# Design review: a nanobody against a Rosoideae S-protein homolog

Target, the S-protein homolog: MNTLATFSLFLLLTLYLVGSSTADYKANIFNNLPGNANLTVHCKSAGSDLGTQTITYLHDFTWTINNILKCDMSWGNVKGNFDIFDPKRDASRCAYGNTCFWRVKEDGLYLFIQEHKRLELQFKWPGKIFA

Starting nanobody, numbered sequentially: QVQLVESGGGLVQAGGSLRLSCAASGFTISTSAMAWFRRAPGKEREFVAAILVFIGSTYYTDSVKGRFTISRDHAKNTVSLQMNSLRPEDTAVYYCARTNDFDGLTRASSYYYWGQGTRVTVSA

Co-folded model of the target and the binder:
């Protein structure tokens, strides 16, 4: 049995496990909608139903998760389904404090991009057109 | 109920120092952007300093860089402004402000919650 091959396999396995996002992350969702609108959010993580939250105007809510987080969101007549956390997409983007900061606005969902230190639009609401 | 209460204002000689504190209740500051604004007599509110509390990134208006330091204390749920080398033009009412909208941190209109302010007077 080759010692270098065994060591390389161990290193690859540890890198794979780290890349699988086994650490807990936080998804923070802030309601920045107009007109004092409430945001209804129903999330599932890896098939587990995490329930429904009503995030009132200018308030936030935080999920702790370690896997894909899919959320149905609605306000007024607007609704959509979004991947709020994806370990492959978001582990590096949210690495500082393992936290993704989402800001929900009239035109869509913004994520705070830590490397750029700014909010950047990630998803538009389906079926809405904004100027 | 979100509340912000400033303290630490007062009268100080030019060249002196003051430390302002903002005690937050009704929320945990760690997910917020927090800022200090000031309003001198006859003027509009002007940006002084901000901090993205979780990440620790700080922003300052040019006239206070190197003299003022904004800081946070997660355990006490407070934000502070250390003001050194004070000048008469620093005389103002200083306001603590909060937003969870991380955009436009230097604009007063970006902040949704405000304290009542603490008065700082710097004498010549």

All structures and binding effects were computed rather than measured.

## Design 1

When phenylalanine 54 to proline (CDR2) and tyrosine 112 to histidine (CDR3) were introduced into the nanobody, predicted binding was essentially unchanged. Pro54 kept the target's Phe101 but lost its Tyr96, Gly97 and Thr99. His112 still lay against target Leu58, without the hydrogen bond to Asn32. The contacts did not explain this tolerance. The starting sequence remained the working design.

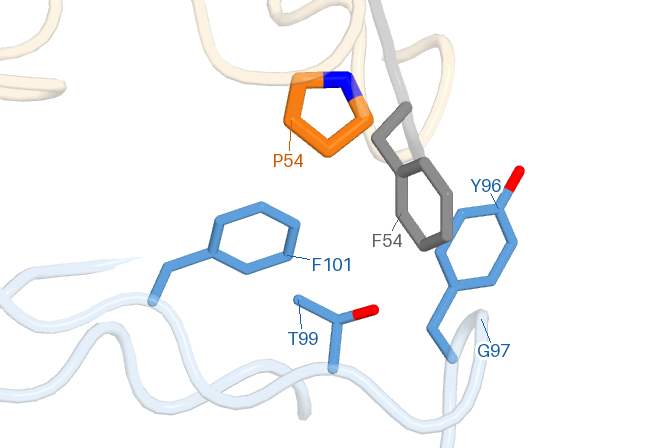
Phenylalanine 54 (gray) to proline (orange), with target Tyr96, Gly97, Thr99 and Phe101 in blue. Only one of the repeated predictions is pictured each time, with dashes for its possible hydrogen bonds; the discussion ignores those that don't recur across predictions.

## Design 2

Introducing asparagine 100 to isoleucine in CDR3 sharply lowered predicted binding. Asn100 had rested on target Phe30, with a hydrogen bond to Asp60 and a backbone one to Arg103. The variant could not be placed reliably, perhaps because a branched, nonpolar side chain suited this partly polar site poorly.

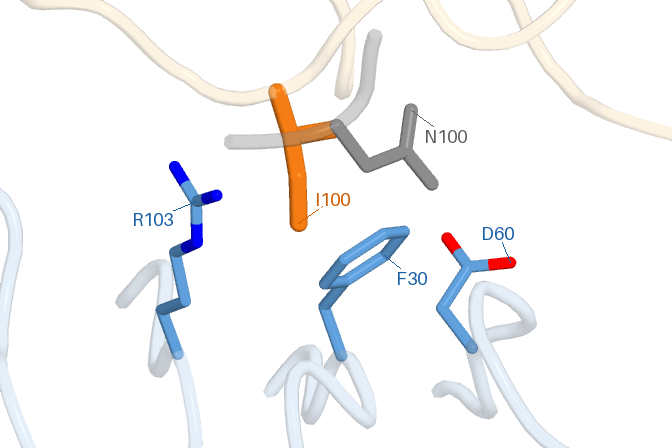
Asparagine 100 to isoleucine, with target Phe30, Asp60 and Arg103.

## Design 3

With leucine 52 to threonine (CDR2) and tyrosine 112 to phenylalanine, binding was expected to be severely compromised. No convincing complex emerged. Threonine offered less nonpolar surface where Leu52 had met target Phe112, and phenylalanine lacked the hydroxyl for bonding to target Asn32. Either loss could have mattered.

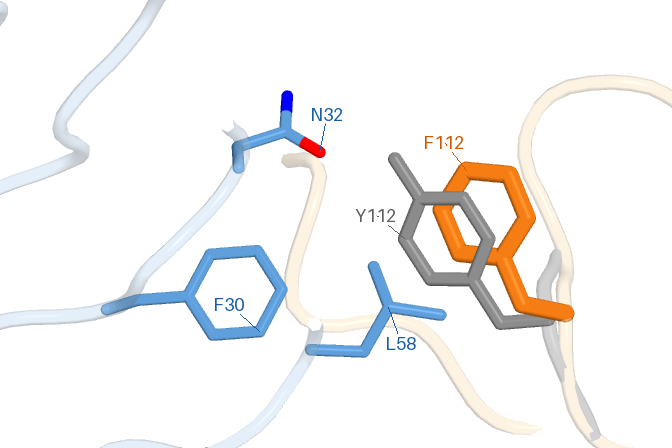
Tyrosine 112 to phenylalanine, overlaid on the earlier pose, with target Phe30, Asn32 and Leu58.

## Design 4

When phenylalanine 27 to methionine (CDR1) and aspartate 101 to arginine (CDR3) were introduced, predicted binding improved. Met27 grazed target His59, whereas Phe27 had made no lasting contact. Arg101 hydrogen-bonded to target Asn32 but replaced a salt bridge to Lys105 with a nearby like charge. The binder's Asp103 took over that bridge, plausibly offsetting the repulsion. Both substitutions entered the working design, their separate effects unknown.

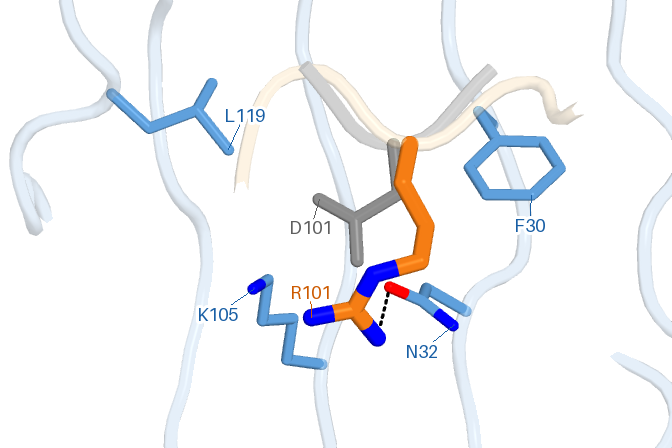
Aspartate 101 to arginine, with target Phe30, Asn32, Lys105 and Leu119.

## Design 5

Introducing threonine 31 to methionine (CDR1) and asparagine 100 to phenylalanine greatly lowered computed binding, leaving no dependable complex. Thr31 had touched target Asn28 and Phe101 and hydrogen-bonded to Asp60, and both original residues had backbone hydrogen bonds with target Arg103. Larger nonpolar side chains may have crowded this close approach.

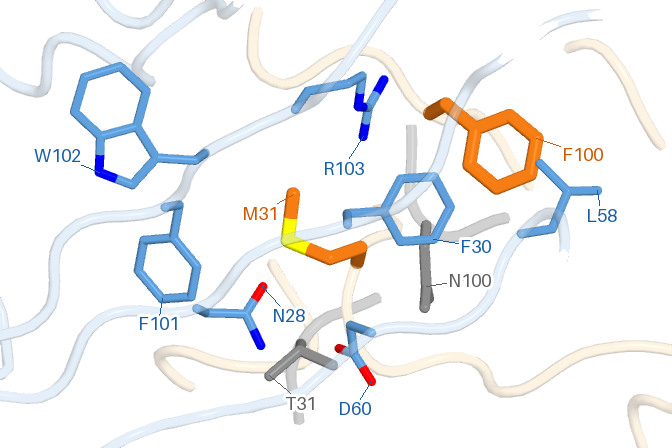
Threonine 31 to methionine and asparagine 100 to phenylalanine, with target Asn28, Phe30, Asp60, Phe101 and Arg103.

## Design 6

With phenylalanine 102 to glycine and aspartate 103 to alanine, both in CDR3, modelled binding was badly compromised. The pair removed a ring lying against target Phe101, Arg103, Phe112 and Leu119, along with the salt bridge to Lys105. That combined loss probably explained why the nanobody found no clear placement.

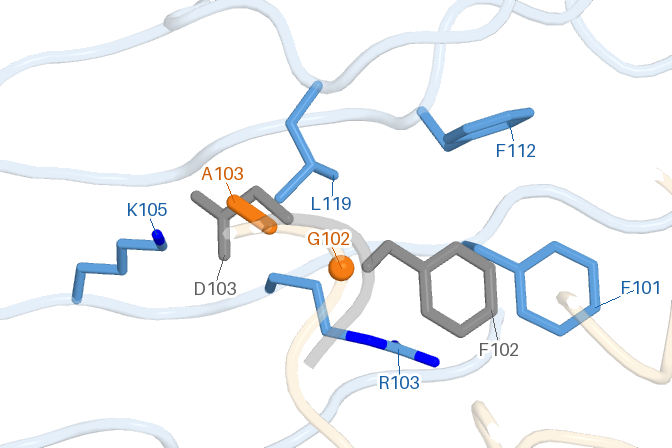
Phenylalanine 102 to glycine and aspartate 103 to alanine, overlaid on the earlier pose, with target Phe101, Arg103, Lys105, Phe112 and Leu119.

## Design 7

When phenylalanine 54 to lysine and arginine 101 to aspartate were introduced, predicted binding weakened greatly and the complex became uncertain. Asp101 had been accommodated in the starting nanobody, so suspicion fell on Lys54, which brought a charge to the uncharged patch of target Gly97, Thr99 and Phe101. It was not tested alone.

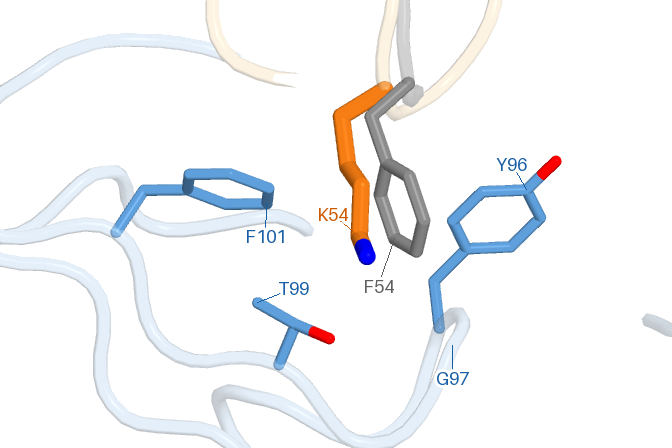
Phenylalanine 54 to lysine, overlaid on the earlier pose, with target Tyr96, Gly97, Thr99 and Phe101.

## Design 8

Introducing phenylalanine 54 to leucine and phenylalanine 102 to valine steeply lowered predicted binding, with no trustworthy structure. Both rings had leaned on target Phe101. The replacements were also hydrophobic, suggesting that size or flat shape mattered at one or both positions.

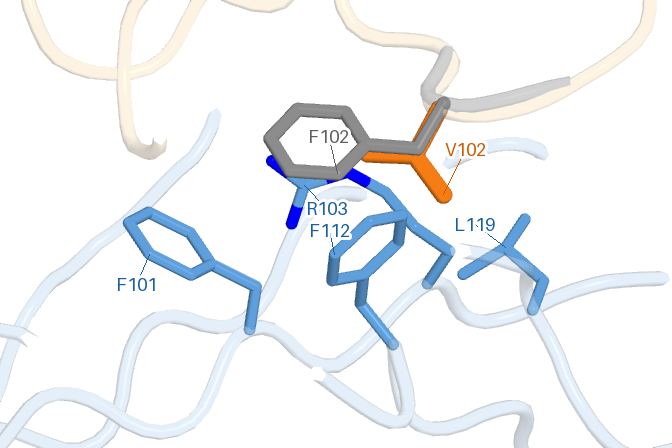
Phenylalanine 102 to valine, overlaid on the earlier pose, with target Phe101, Arg103, Phe112 and Leu119.

## Design 9

With phenylalanine 102 to glutamine alone, binding was expected to be heavily compromised. This single substitution left the complex unresolved. A flexible, polar amide presumably could not replace a ring among target Phe101, Arg103, Phe112 and Leu119.

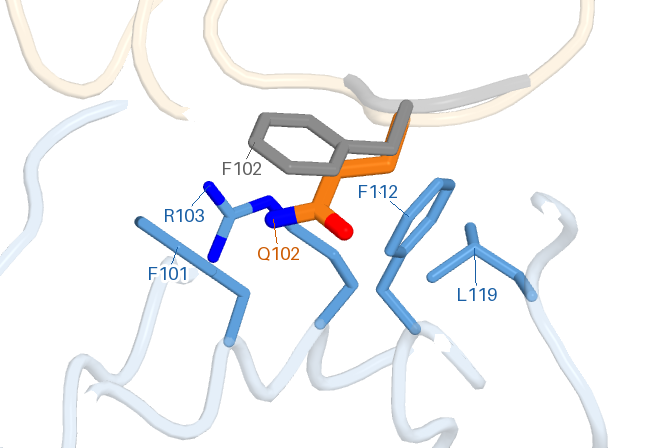
Phenylalanine 102 to glutamine, overlaid on the earlier pose, with target Phe101, Arg103, Phe112 and Leu119.

## Design 10

When tyrosine 59 to aspartate (CDR2) and tyrosine 112 to lysine were introduced, computed binding was far weaker, without a reliable placement. Tyr59 had only brushed target Lys117, while Tyr112 had covered target Leu58. Lysine may have been a poor partner for that leucine, though Asp59 could also have contributed.

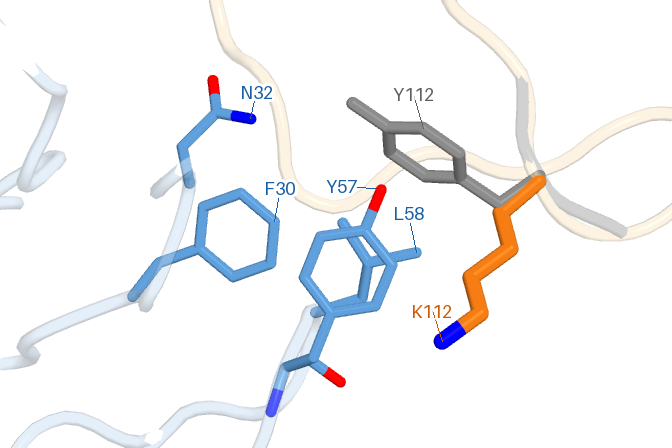
Tyrosine 112 to lysine, overlaid on the earlier pose, with target Phe30, Asn32, Tyr57 and Leu58.

## Design 11

Introducing tyrosine 59 to tryptophan and phenylalanine 102 to tyrosine raised predicted binding. The larger Trp59 settled against target Lys117, to which the binder's Thr58 gained a backbone hydrogen bond. Tyr102 preserved the ring's contacts with target Phe101, Arg103, Phe112 and Leu119. Although the new contacts lay in CDR2, either substitution could have supplied the gain. Both were carried forward.

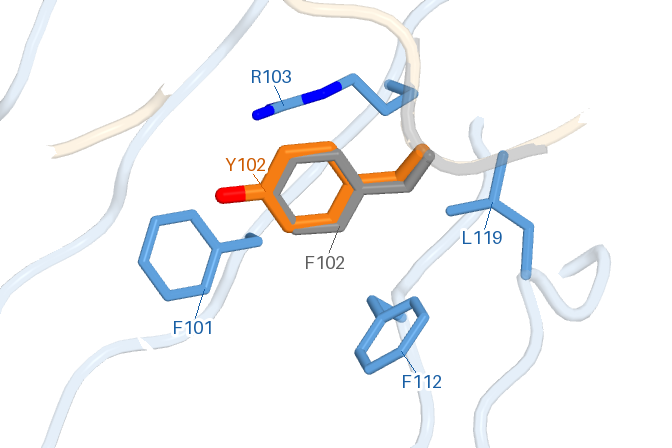
Phenylalanine 102 to tyrosine, with target Phe101, Arg103, Phe112 and Leu119.

## Design 12

With isoleucine 55 to threonine in CDR2, modelled binding was compromised. Ile55 had sat against target Phe101 and Phe112, whereas Thr55 met only target Tyr96. The smaller, more polar side chain apparently left those phenylalanines less well covered.

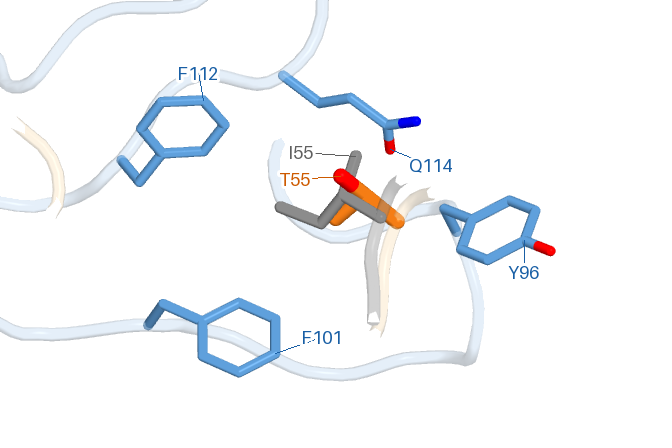
Isoleucine 55 to threonine, with target Tyr96, Phe101, Phe112 and Gln114.

## Design 13

When phenylalanine 54 to valine and threonine 58 to arginine were introduced into CDR2, predicted binding weakened sharply. Val54 kept target Phe101 but lost Tyr96, Gly97 and Thr99, and Arg58 gave up the backbone hydrogen bond to target Lys117. The binder's Ile55 also came off target Phe101. A new hydrogen bond from Tyr102 to target Arg103 evidently did not compensate.

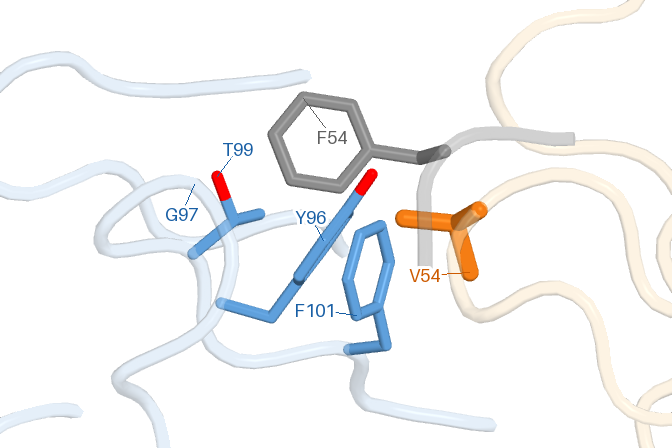
Phenylalanine 54 to valine, with target Tyr96, Gly97, Thr99 and Phe101.

## Design 14

Introducing threonine 58 to arginine alone left predicted binding about the same, and it was not kept. The bond to target Lys117 again disappeared, so it seemed dispensable, implicating Val54 in the preceding loss. Yet Pro54 had shed the same contacts as valine without penalty in an earlier background, a difference the contacts did not account for.

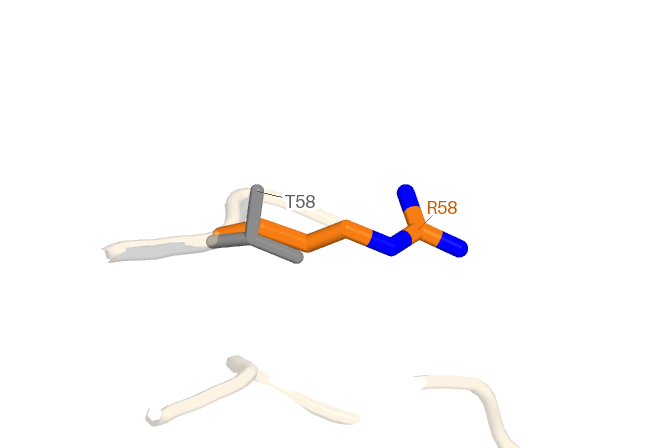
Threonine 58 to arginine, with no target residue close enough to draw.

## Design 15

With threonine 31 to proline and tyrosine 102 to proline, binding was expected to be drastically compromised, and no credible complex formed. The pair removed Thr31's hydrogen bond to target Asp60 and the ring beside target Phe112 and Leu119. Proline may also have distorted either loop.

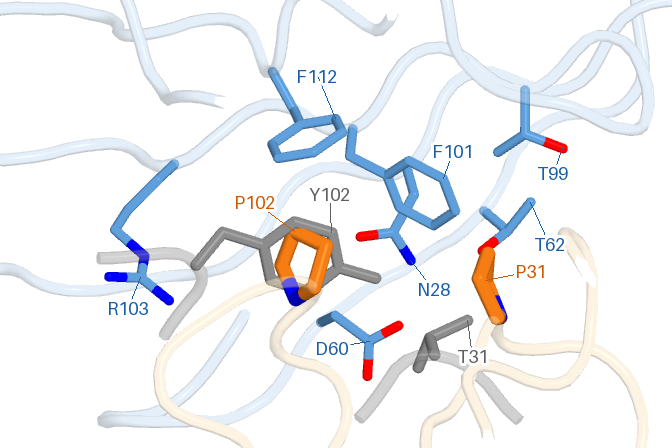
Threonine 31 and tyrosine 102 to proline, with target Asn28, Asp60, Phe101, Arg103 and Phe112.

## Design 16

When isoleucine 55 to phenylalanine was introduced, predicted binding improved. Phe55 retained target Phe101 and Phe112 and also reached Tyr96 and Gln114. This wider coverage of an aromatic patch apparently outweighed losses elsewhere: Thr31 left target Asn28, and Thr58 and Trp59 left target Lys117. Phe55 joined the working design.

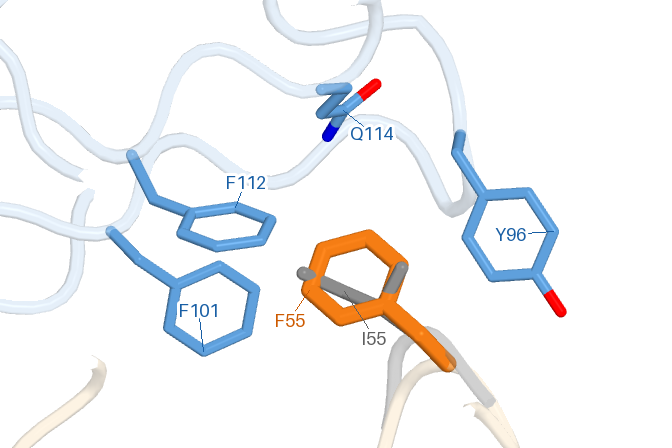
Isoleucine 55 to phenylalanine, with target Tyr96, Phe101, Phe112 and Gln114.

## Design 17

Introducing phenylalanine 55 to threonine and aspartate 103 to serine greatly lowered computed binding. Thr55 exchanged the ring's packing for a backbone hydrogen bond to target Tyr96, and Phe54 lost target Gly97. Ser103 only skimmed target Lys105 and Leu119, with no salt bridge. Arg101 no longer sat near that lysine, but any relief from repulsion seemed insufficient.

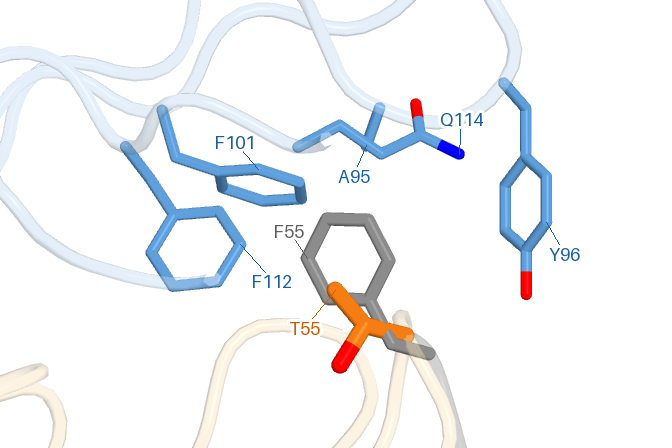
Phenylalanine 55 to threonine, with target Ala95, Tyr96, Phe101, Phe112 and Gln114.

## What the predictions favored

Design 16 was best overall, carrying Met27, Phe55, Trp59, Arg101 and Tyr102. Its interface was modelled with confidence, and its predicted binding far exceeded the starting nanobody's.

Final nanobody: QVQLVESGGGLVQAGGSLRLSCAASGMTISTSAMAWFRRAPGKEREFVAAILVFFGSTWYTDSVKGRFTISRDHAKNTVSLQMNSLRPEDTAVYYCARTNRYDGLTRASSYYYWGQGTRVTVSA

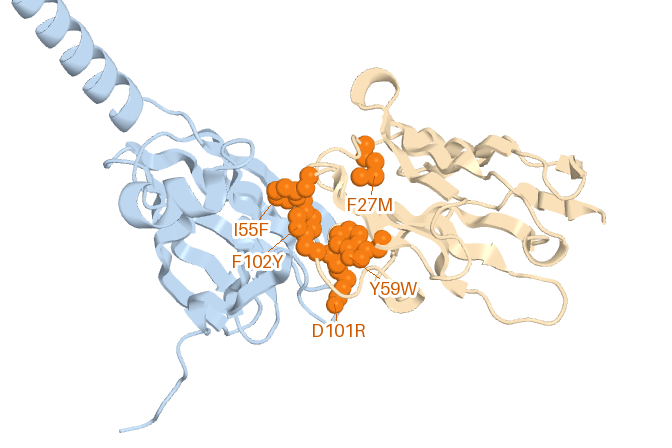
The final complex, with the target pale blue, the binder pale orange and the substituted side chains as orange spheres.

The predictions favored aromatic side chains around the target's strand residues Phe101 and Phe112: phenylalanine at binder position 55 and tyrosine or phenylalanine at 102, supported by Leu52 and Phe54. Beside this hydrophobic core, they favored keeping small, polar Thr31 and Asn100 against target Asp60 and Phe30, Arg101 bonded to target Asn32, and acidic Asp103 paired with target Lys105. Tyrosine or histidine at binder position 112 covered target Leu58. Binder positions 27, 58 and 59 made no firm contact in the final complex.

The clearest substitutions to avoid were isoleucine at 100, glutamine at 102, threonine at 55 and, by inference, valine at 54. Bulk or proline at 31, lysine at 54 or 112, and loss of the acid at 103 were also disfavored, but were only tested alongside other substitutions.